A nanobody against a Bernardetia sorting domain protein

The target is the secretion system C-terminal sorting domain-containing protein from Bernardetia.

Target sequence: MNISKLIFALIFTLGFTFNSFATNVNTIKDVNEFTTTFSTKINNQATANIQNNQGTVIVTLTNEQGNILQERTITSENIKYTISLESLPKGTYFLQVRGEEKSSYETYYVN

Starting nanobody, numbered sequentially along the chain: QVQLQESGGGLVQAGGSLRLSCAASGNVRSIPWMGWYRQAPGKEREFVAAILTSSLISYADSVKGRFTISRDNAKNTVYLQMNSLKPEDTAVYYCASDFQRYWGQGTQVTVSS

Backbone model:
Amino acid sequence: MNISKLIFALIFTLGFTFNSFATNVNTIKDVNEFTTTFSTKINNQATANIQNNQGTVIVTLTNEQGNILQERTITSENIKYTISLESLPKGTYFLQVRGEEKSSYETYYVN
Amino acid sequence: QVQLQESGGGLVQAGGSLRLSCAASGNVRSIPWMGWYRQAPGKEREFVAAILTSSLISYADSVKGRFTISRDNAKNTVYLQMNSLKPEDTAVYYCASDFQRYWGQGTQVTVSS
Repeated sequence: MNISKLIFALIFTLGFTFNSFATNVNTIKDVNEFTTTFSTKINNQATANIQNNQGTVIVTLTNEQGNILQERTITSENIKYTISLESLPKGTYFLQVRGEEKSSYETYYVN
Repeated sequence: QVQLQESGGGLVQAGGSLRLSCAASGNVRSIPWMGWYRQAPGKEREFVAAILTSSLISYADSVKGRFTISRDNAKNTVYLQMNSLKPEDTAVYYCASDFQRYWGQGTQVTVSS
């Protein structure tokens, strides 16, 4: 008589404690936390140093009118990506590294 | 995805002024470059102006001294102030962002003589 009531209470208690576990998982998002540092212009070269890349980033060289001159997809975790500026006309150029949720850029002047 | 909406076009007399706006929406937090292009009937689309920062601005030679580009980063909006308008400025004006990756639908500017 009292044993079956005790078993019922234990089952309800155990079921109650399992329900609170699942709510902590729903707030985690996968974000590619890559970092980029850019060189100064040395020997008419521009360098993007990409670190901790966990996905796909795109490196793009443009002129100041927004024309895409070069573009490269990077999947390497760590890479120094170097572009020669030597044959470009005088002007202002942008080197952009773009991920899904962020981008960064650096400006280079060709004299 | 980024969506761009131009506004402020219309009909104006030669010598008049218009101010175009381009509002960007969607995934906009890392857009560094915005620009304006135009296309007149029977012509190819041509560059007008672009802005990366307040000190990194470029203009086509045909508009220098008459047009001014500016940006309000808090509103993700770029502006084109067009002064001393000429009939030759008649075109559909397009906004572009993230270099030339995203384009608006355009706004008509008509300058009558």

All structures and effects described here come from computation, and none is an experimental measurement.

1. Does Asp98→Phe + Arg101→Glu enhance, preserve or harm predicted affinity? It harms it greatly compared with the starting design, our first reference. In the reference's CDR3, Asp98 forms a salt bridge with the target's Arg98, while Arg101 forms one with target Glu71 and hydrogen-bonds to Thr60. The variant has no reliable binding pose. Removing one charge and reversing the other plausibly spoils both pairings, but the effects cannot be separated.

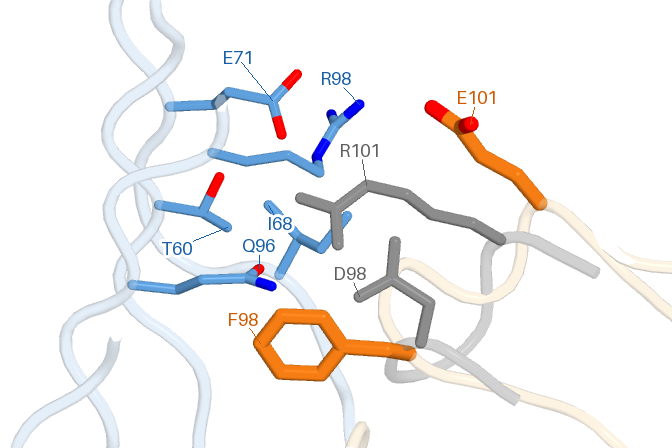
Asp98→Phe + Arg101→Glu laid onto the reference pose near target Thr60, Glu71 and Arg98, with old side chains gray, new ones orange and target residues blue. Here and below, any dashes link polar atoms that lie close in one sampled model; some don't hold up in repeat predictions, and the text doesn't count them.

2. Does Leu52→Tyr + Phe99→Tyr gain or lose predicted affinity? It loses heavily. In the reference, Leu52 of CDR2 rests against the target's Phe94 and Tyr105, and Phe99 of CDR3 lies across target Thr62, Gly66, Phe94 and Gln96. With both tyrosines, the binder cannot be placed with confidence. Extra bulk and hydroxyl groups may fit this surface poorly, though either mutation could be responsible.

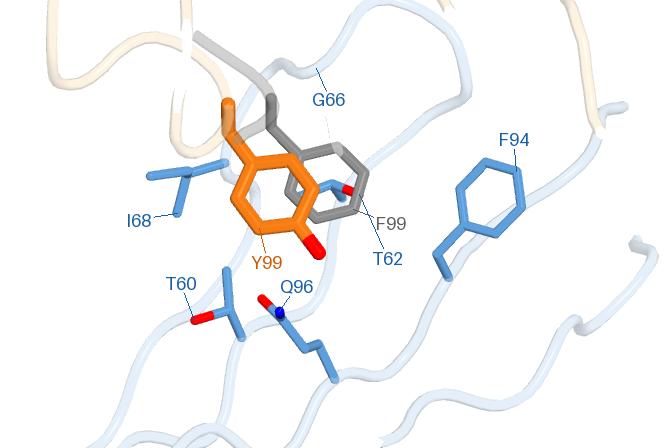
Phe99→Tyr with target Thr62, Gly66, Phe94 and Gln96.

3. Is Leu56→Arg + Arg101→Lys predicted to improve on the reference? No, it is a long step backward, and its pose is uncertain. The binder's Leu56, in CDR2, only grazes target Thr107 and Tyr109, whereas its Arg101 reaches Thr60, Ile68 and Glu71. Lysine keeps the charge but lacks arginine's broad hydrogen-bonding head. That could matter, as could the new charge at 56.

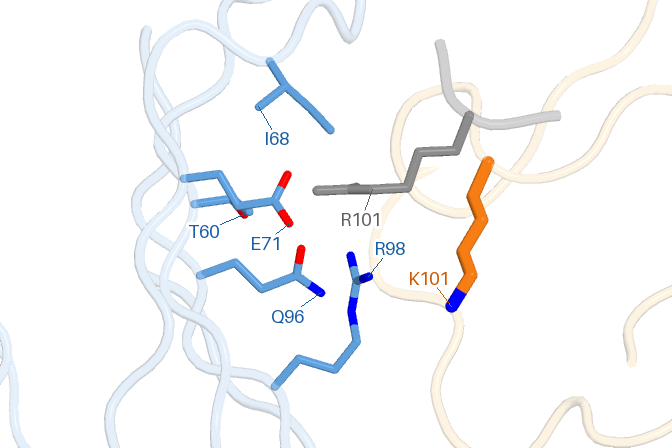
Arg101→Lys with target Thr60, Ile68, Glu71 and Arg98.

4. Is predicted binding diminished by Pro32→His + Ser54→Ala? No, it stays about level. Histidine in CDR1 leans on the target's Tyr105 as proline does, and neither residue at 54 makes lasting contact. The pose shifts and the binder's Gln100 gains a hydrogen bond to the backbone of target Gly66, without a clear benefit. The reference stays.

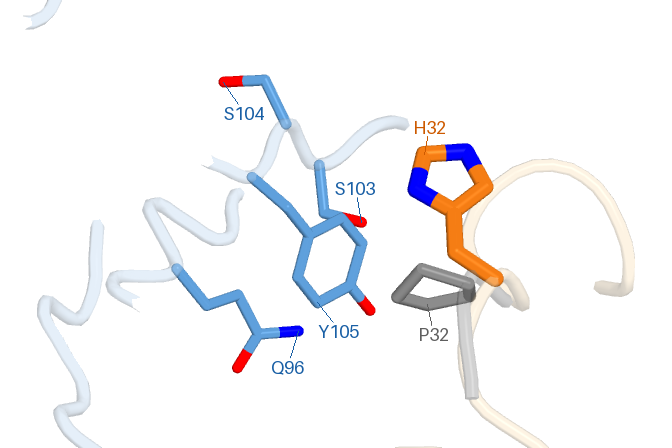
Pro32→His with target Ser103, Ser104 and Tyr105.

5. How should we classify the predicted effect of Arg29→Phe + Pro32→Asp? It is enhancing, and this variant becomes the reference. In CDR1, Arg29 has no steady partner, but Phe29 settles against target Glu101, Lys102 and Ser103. Asp32 touches target Tyr105 less than proline does, and the binder's Gln100 gains the bond to Gly66. The ring's new packing is an attractive explanation, although neither mutation is tested alone.

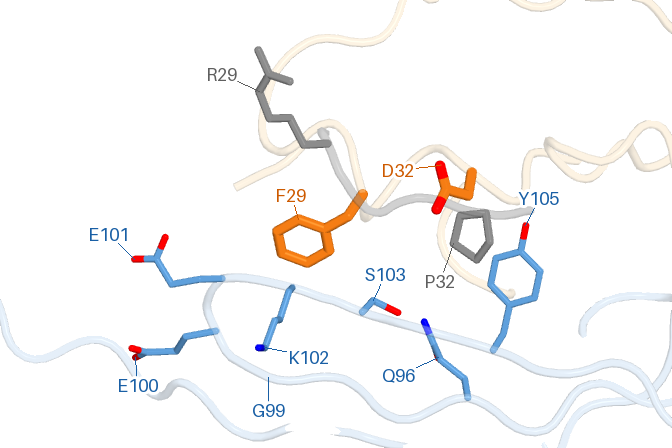
Arg29→Phe + Pro32→Asp with target Glu101, Lys102, Ser103 and Tyr105.

6. Is affinity expected to rise or fall with Ile31→Asn + Thr53→Leu? Neither, to any clear degree. Binder position 31 makes no steady contact before or after, and position 53 gives up a faint touch on target Tyr105. Elsewhere, the binder's Phe29, Phe99 and Arg101 add packing while its Gln100 loses the bond to Gly66. The reference is kept.

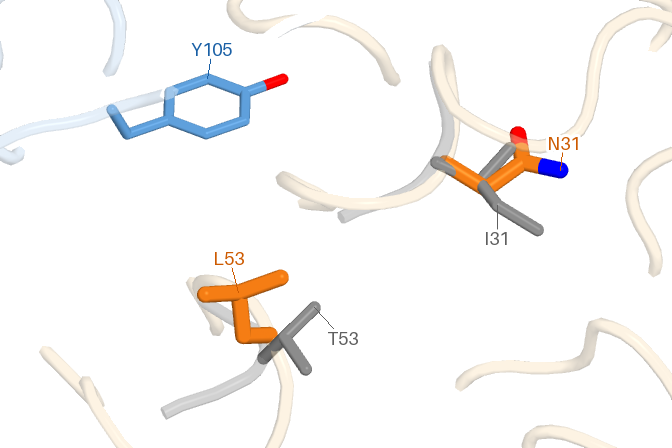
Ile31→Asn + Thr53→Leu with target Tyr105.

7. Would Ile31→Asn + Ser54→Pro be a predicted improvement? No, it is far worse. The pose shifts, and the previously unengaged binder position 31 hydrogen-bonds through its backbone to target Gln96. The binder's Asp32 gains a salt bridge to target Arg98, but its Phe29 leaves Glu101 and Lys102, and its Asp98 loses a bond to Gln96. Since Asn31 is tolerated in variant 6, suspicion falls on proline, which makes no steady contact but could distort CDR2.

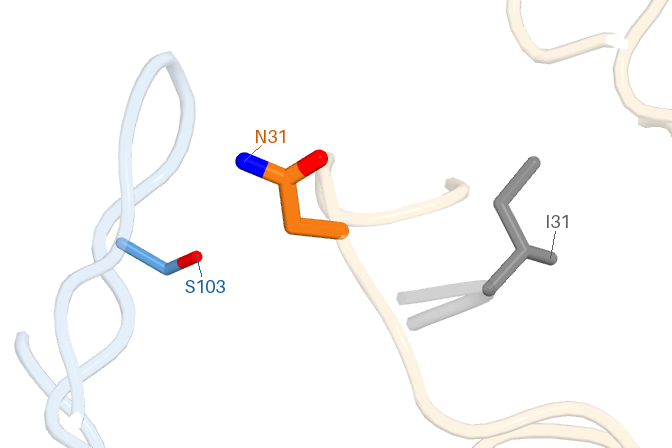
Ile31→Asn near target Ser103, with the old binder laid onto the new pose.

8. Does Ser58→Glu + Gln100→Lys weaken predicted binding? Yes, it does. The binder's Ser58, in CDR2, sits against target Glu64, so glutamate there brings two negative charges together. In CDR3, Lys100 keeps glutamine's hydrogen bond to target Asn67 but loses both the packing and the backbone bond with Gly66. Either change could account for the decline.

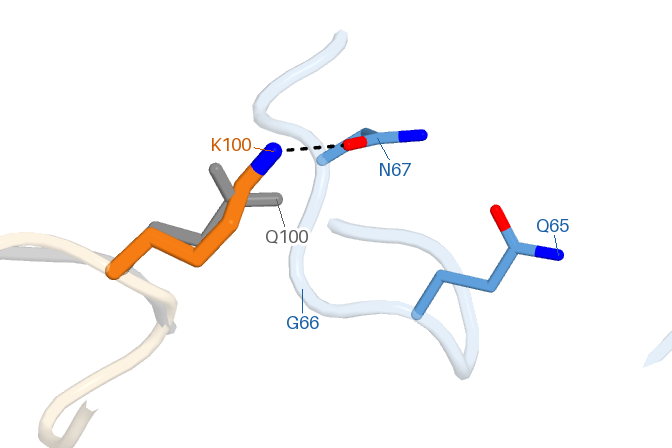
Gln100→Lys with target Gln65, Gly66 and Asn67.

9. Is Ser55→Arg favorable, neutral or detrimental in the prediction? It is neutral, and the reference stands. Neither side chain at this CDR2 position engages the target steadily, so the added charge finds no lasting partner. The binder's Phe29 picks up target Glu100 and its Phe99 picks up Tyr105, with no evident reward.

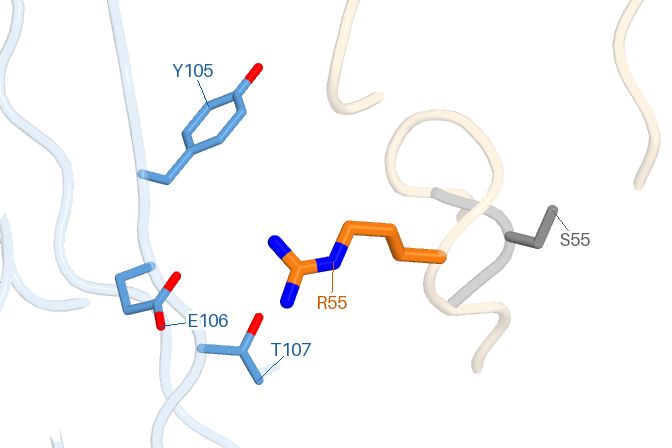
Ser55→Arg with target Tyr105, Glu106 and Thr107.

10. Does modelled affinity go up or down with Leu52→Gly + Arg101→Thr? It goes down. Glycine gives up leucine's packing on target Phe94 and scarcely reaches Tyr105, while the binder's Trp33 gains contact with both rings. Thr101 hydrogen-bonds to target Arg98 and removes a like-charge pairing, but forfeits arginine's links to Thr60, Gln96 and Glu71. The losses apparently outweigh the gains, though we cannot divide them between the mutations.

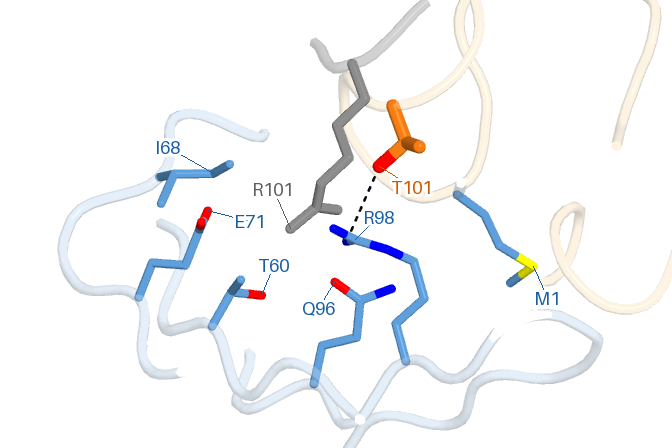
Arg101→Thr with target Thr60, Glu71, Gln96 and Arg98.

11. Is Ser58→Asp predicted to do better than the reference? No, it is a step backward. Like serine, aspartate lies against target Glu64, but it brings a negative charge, and a new hydrogen bond from the binder's Trp33 to that residue's backbone does not compensate. This single mutation supports repulsion as the cause, and suggests that Glu58 contributes to the decline in variant 8.

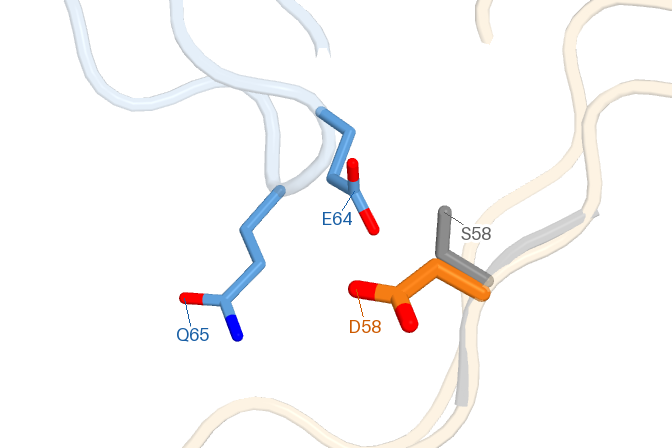
Ser58→Asp with target Glu64 and Gln65.

12. Is computed binding reduced by Phe99→Leu? Yes, drastically, and no dependable pose emerges. The binder's phenylalanine spans target Thr62, Gly66, Phe94 and Gln96. Leucine is also hydrophobic, but it is smaller and branched, so this site probably needs the breadth of a flat ring.

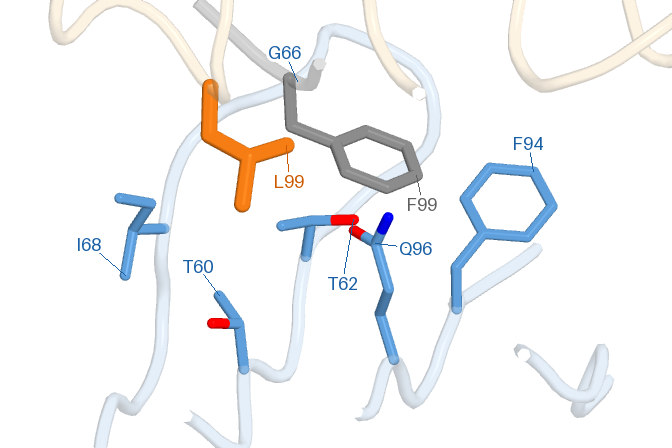
Phe99→Leu with target Thr62, Gly66, Phe94 and Gln96.

13. What is the predicted effect of Phe29→Ser + Asp32→Val: helpful, neutral or harmful? It is harmful. Serine loses the ring's contacts with target Glu101, Lys102 and Ser103. Valine packs more fully on target Tyr105 than aspartate does, and the binder's Trp33 and Ser58 gain hydrogen bonds to Glu64, yet these fall short. The result fits a useful role for Phe29, without isolating it.

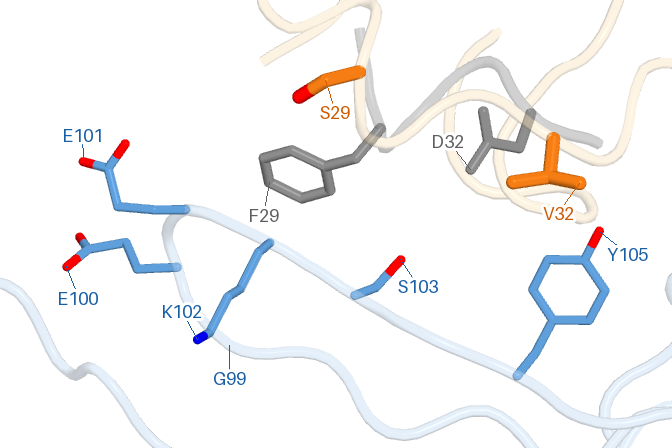
Phe29→Ser + Asp32→Val with target Glu101, Lys102, Ser103 and Tyr105.

14. Does Phe29→Met + Leu52→Asn win or lose predicted affinity? It loses a great deal, leaving the binding pose unresolved. A flexible chain replaces the ring lying on target Glu101, Lys102 and Ser103, and a polar amide replaces the leucine beside target Phe94 and Tyr105. Disturbing both patches may be too much, but their separate costs are unknown.

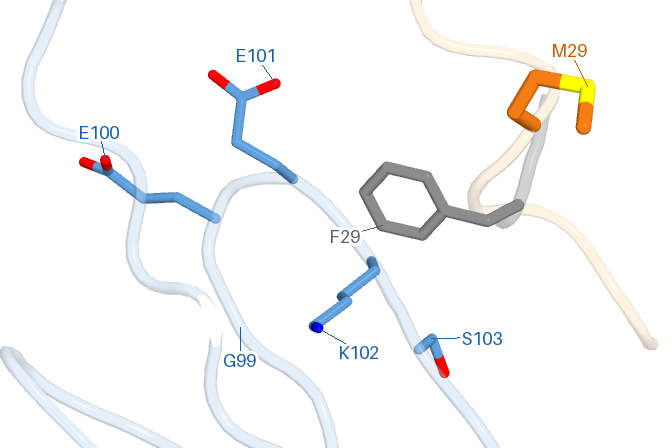
Phe29→Met laid onto the reference pose, near target Glu101, Lys102 and Ser103.

15. Should we expect Ala50→Ser to improve on the reference? No, the prediction is roughly equal, and the reference remains. In CDR2, alanine just brushes target Glu64, whereas serine hydrogen-bonds to its backbone. The extra packing seen in variant 9 also returns. A new hydrogen bond need not pay, perhaps because its partners must first give up bonds to water.

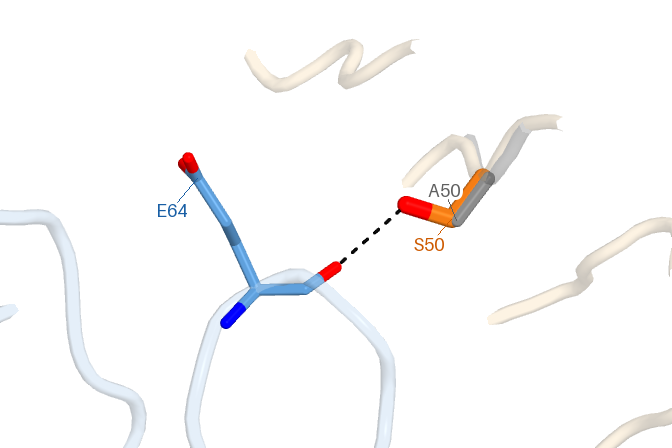
Ala50→Ser with target Glu64.

16. Does predicted binding suffer with Ser54→Ala? No, it is essentially unchanged, and we keep the reference. Neither residue holds a contact with the target, while target Tyr105 exchanges the binder's Leu52 for its Phe99. The serine hydroxyl appears dispensable, so any harm from proline in variant 7 more likely involves the backbone.

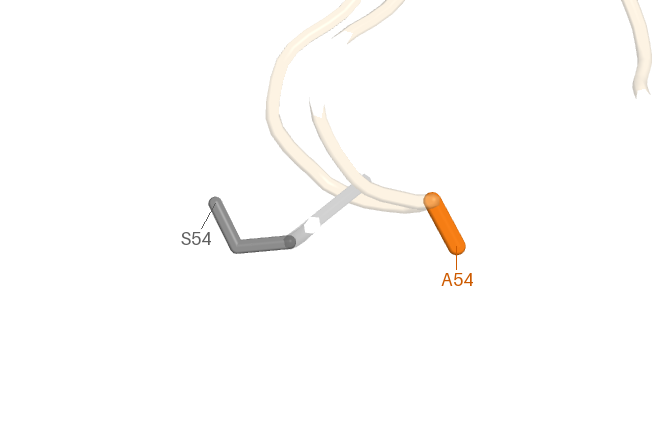
Ser54→Ala, with the old binder laid onto the new pose and no target residue near enough to draw.

17. Does Leu52→Thr enhance, preserve or reduce predicted affinity? It enhances it greatly, and the variant becomes the reference. Threonine only skims target Phe94 and Tyr105, where leucine packs against both. However, the binder's Trp33 now reaches Phe94, its Phe99 reaches Tyr105, and its Asp32 hydrogen-bonds to Tyr105. The gain comes even though its Arg101 loses target Thr60 and Glu71, and its Phe29 loses Glu101. A smaller side chain may let the neighbors settle closer. Smallness is no guarantee, since the Gly52 and Asn52 variants fare poorly, although each carries another mutation.

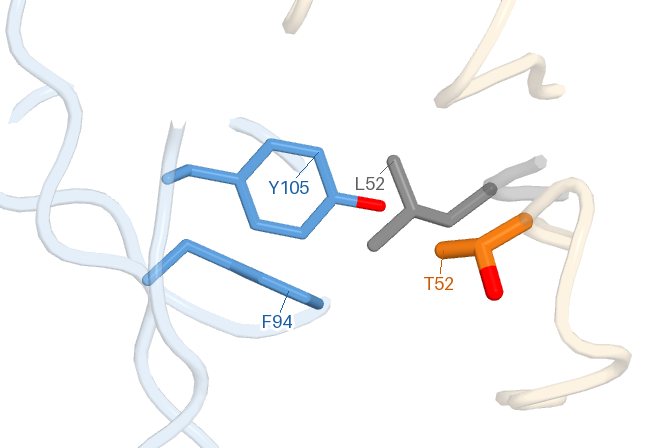
Leu52→Thr with target Phe94 and Tyr105.

18. Is Phe99→Tyr predicted to gain or lose affinity against this reference? It loses affinity. Tyrosine keeps the contacts with target Thr62, Gly66, Phe94 and Gln96 but misses Tyr105. The binder's Gln100 also loses its bond to the backbone of target Gln65, while its Arg101 gains bonds to Thr60 and Gln96. The hydroxyl probably nudges a closely fitted ring out of place, which may also contribute in variant 2.

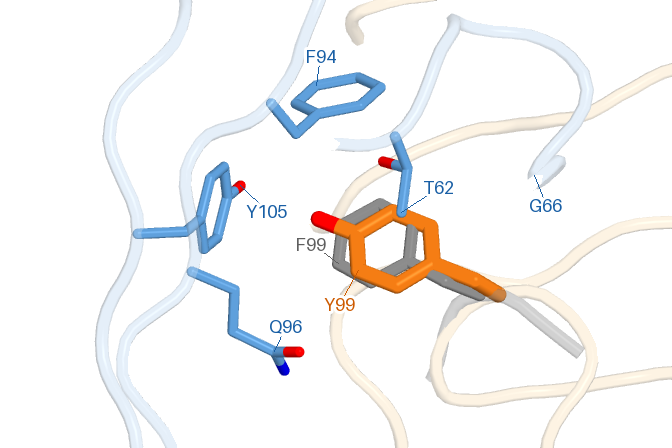
Phe99→Tyr with target Thr62, Gly66, Phe94, Gln96 and Tyr105.

The best design overall is variant 17, carrying Arg29→Phe + Pro32→Asp + Leu52→Thr. It is predicted to bind far better than the starting design, with a confidently modelled interface.

Final sequence: QVQLQESGGGLVQAGGSLRLSCAASGNVFSIDWMGWYRQAPGKEREFVAAITTSSLISYADSVKGRFTISRDNAKNTVYLQMNSLKPEDTAVYYCASDFQRYWGQGTQVTVSS

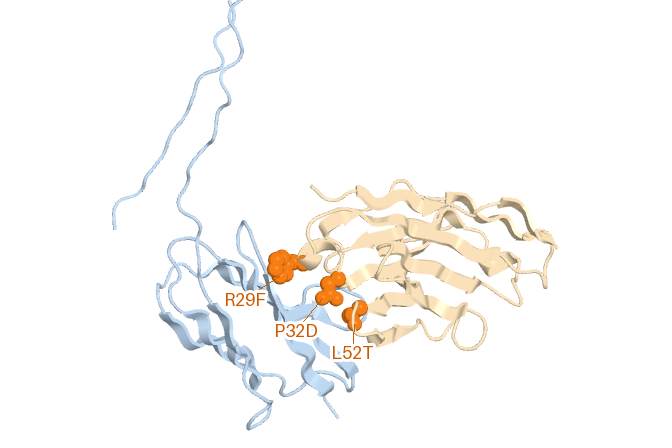
The whole final complex, with the target pale blue, the binder pale orange and side chains that differ from the start as orange spheres.

What does this target want from a binder? The predictions favor aromatic packing around its Phe94 and Tyr105. Phenylalanine at binder position 99 is central, and is preferred to both leucine and tyrosine. Beside it, the favored arrangement has a compact threonine at 52, Trp33 and Leu56 against target Phe94, and Asp32 hydrogen-bonded to target Tyr105. A ring at binder position 29 appears useful against target Lys102 and Ser103.

Along the target's loop from Glu64 to Asn67, the best model uses the binder's Gln100 and framework Tyr37 for hydrogen bonds, with framework Phe47 packed on Gln65 and a small, uncharged serine at 58. The binder's Asp98 bonds to target Gln96. Its Arg101 is reasonable to keep, since every variant replacing it declines, but all carry a second mutation and the best design does without its salt bridge.

The predictions argue against negative charge at binder position 58, next to target Glu64, and less certainly against proline at 54. They show little to gain from serine at 50, alanine at 54 or arginine at 55.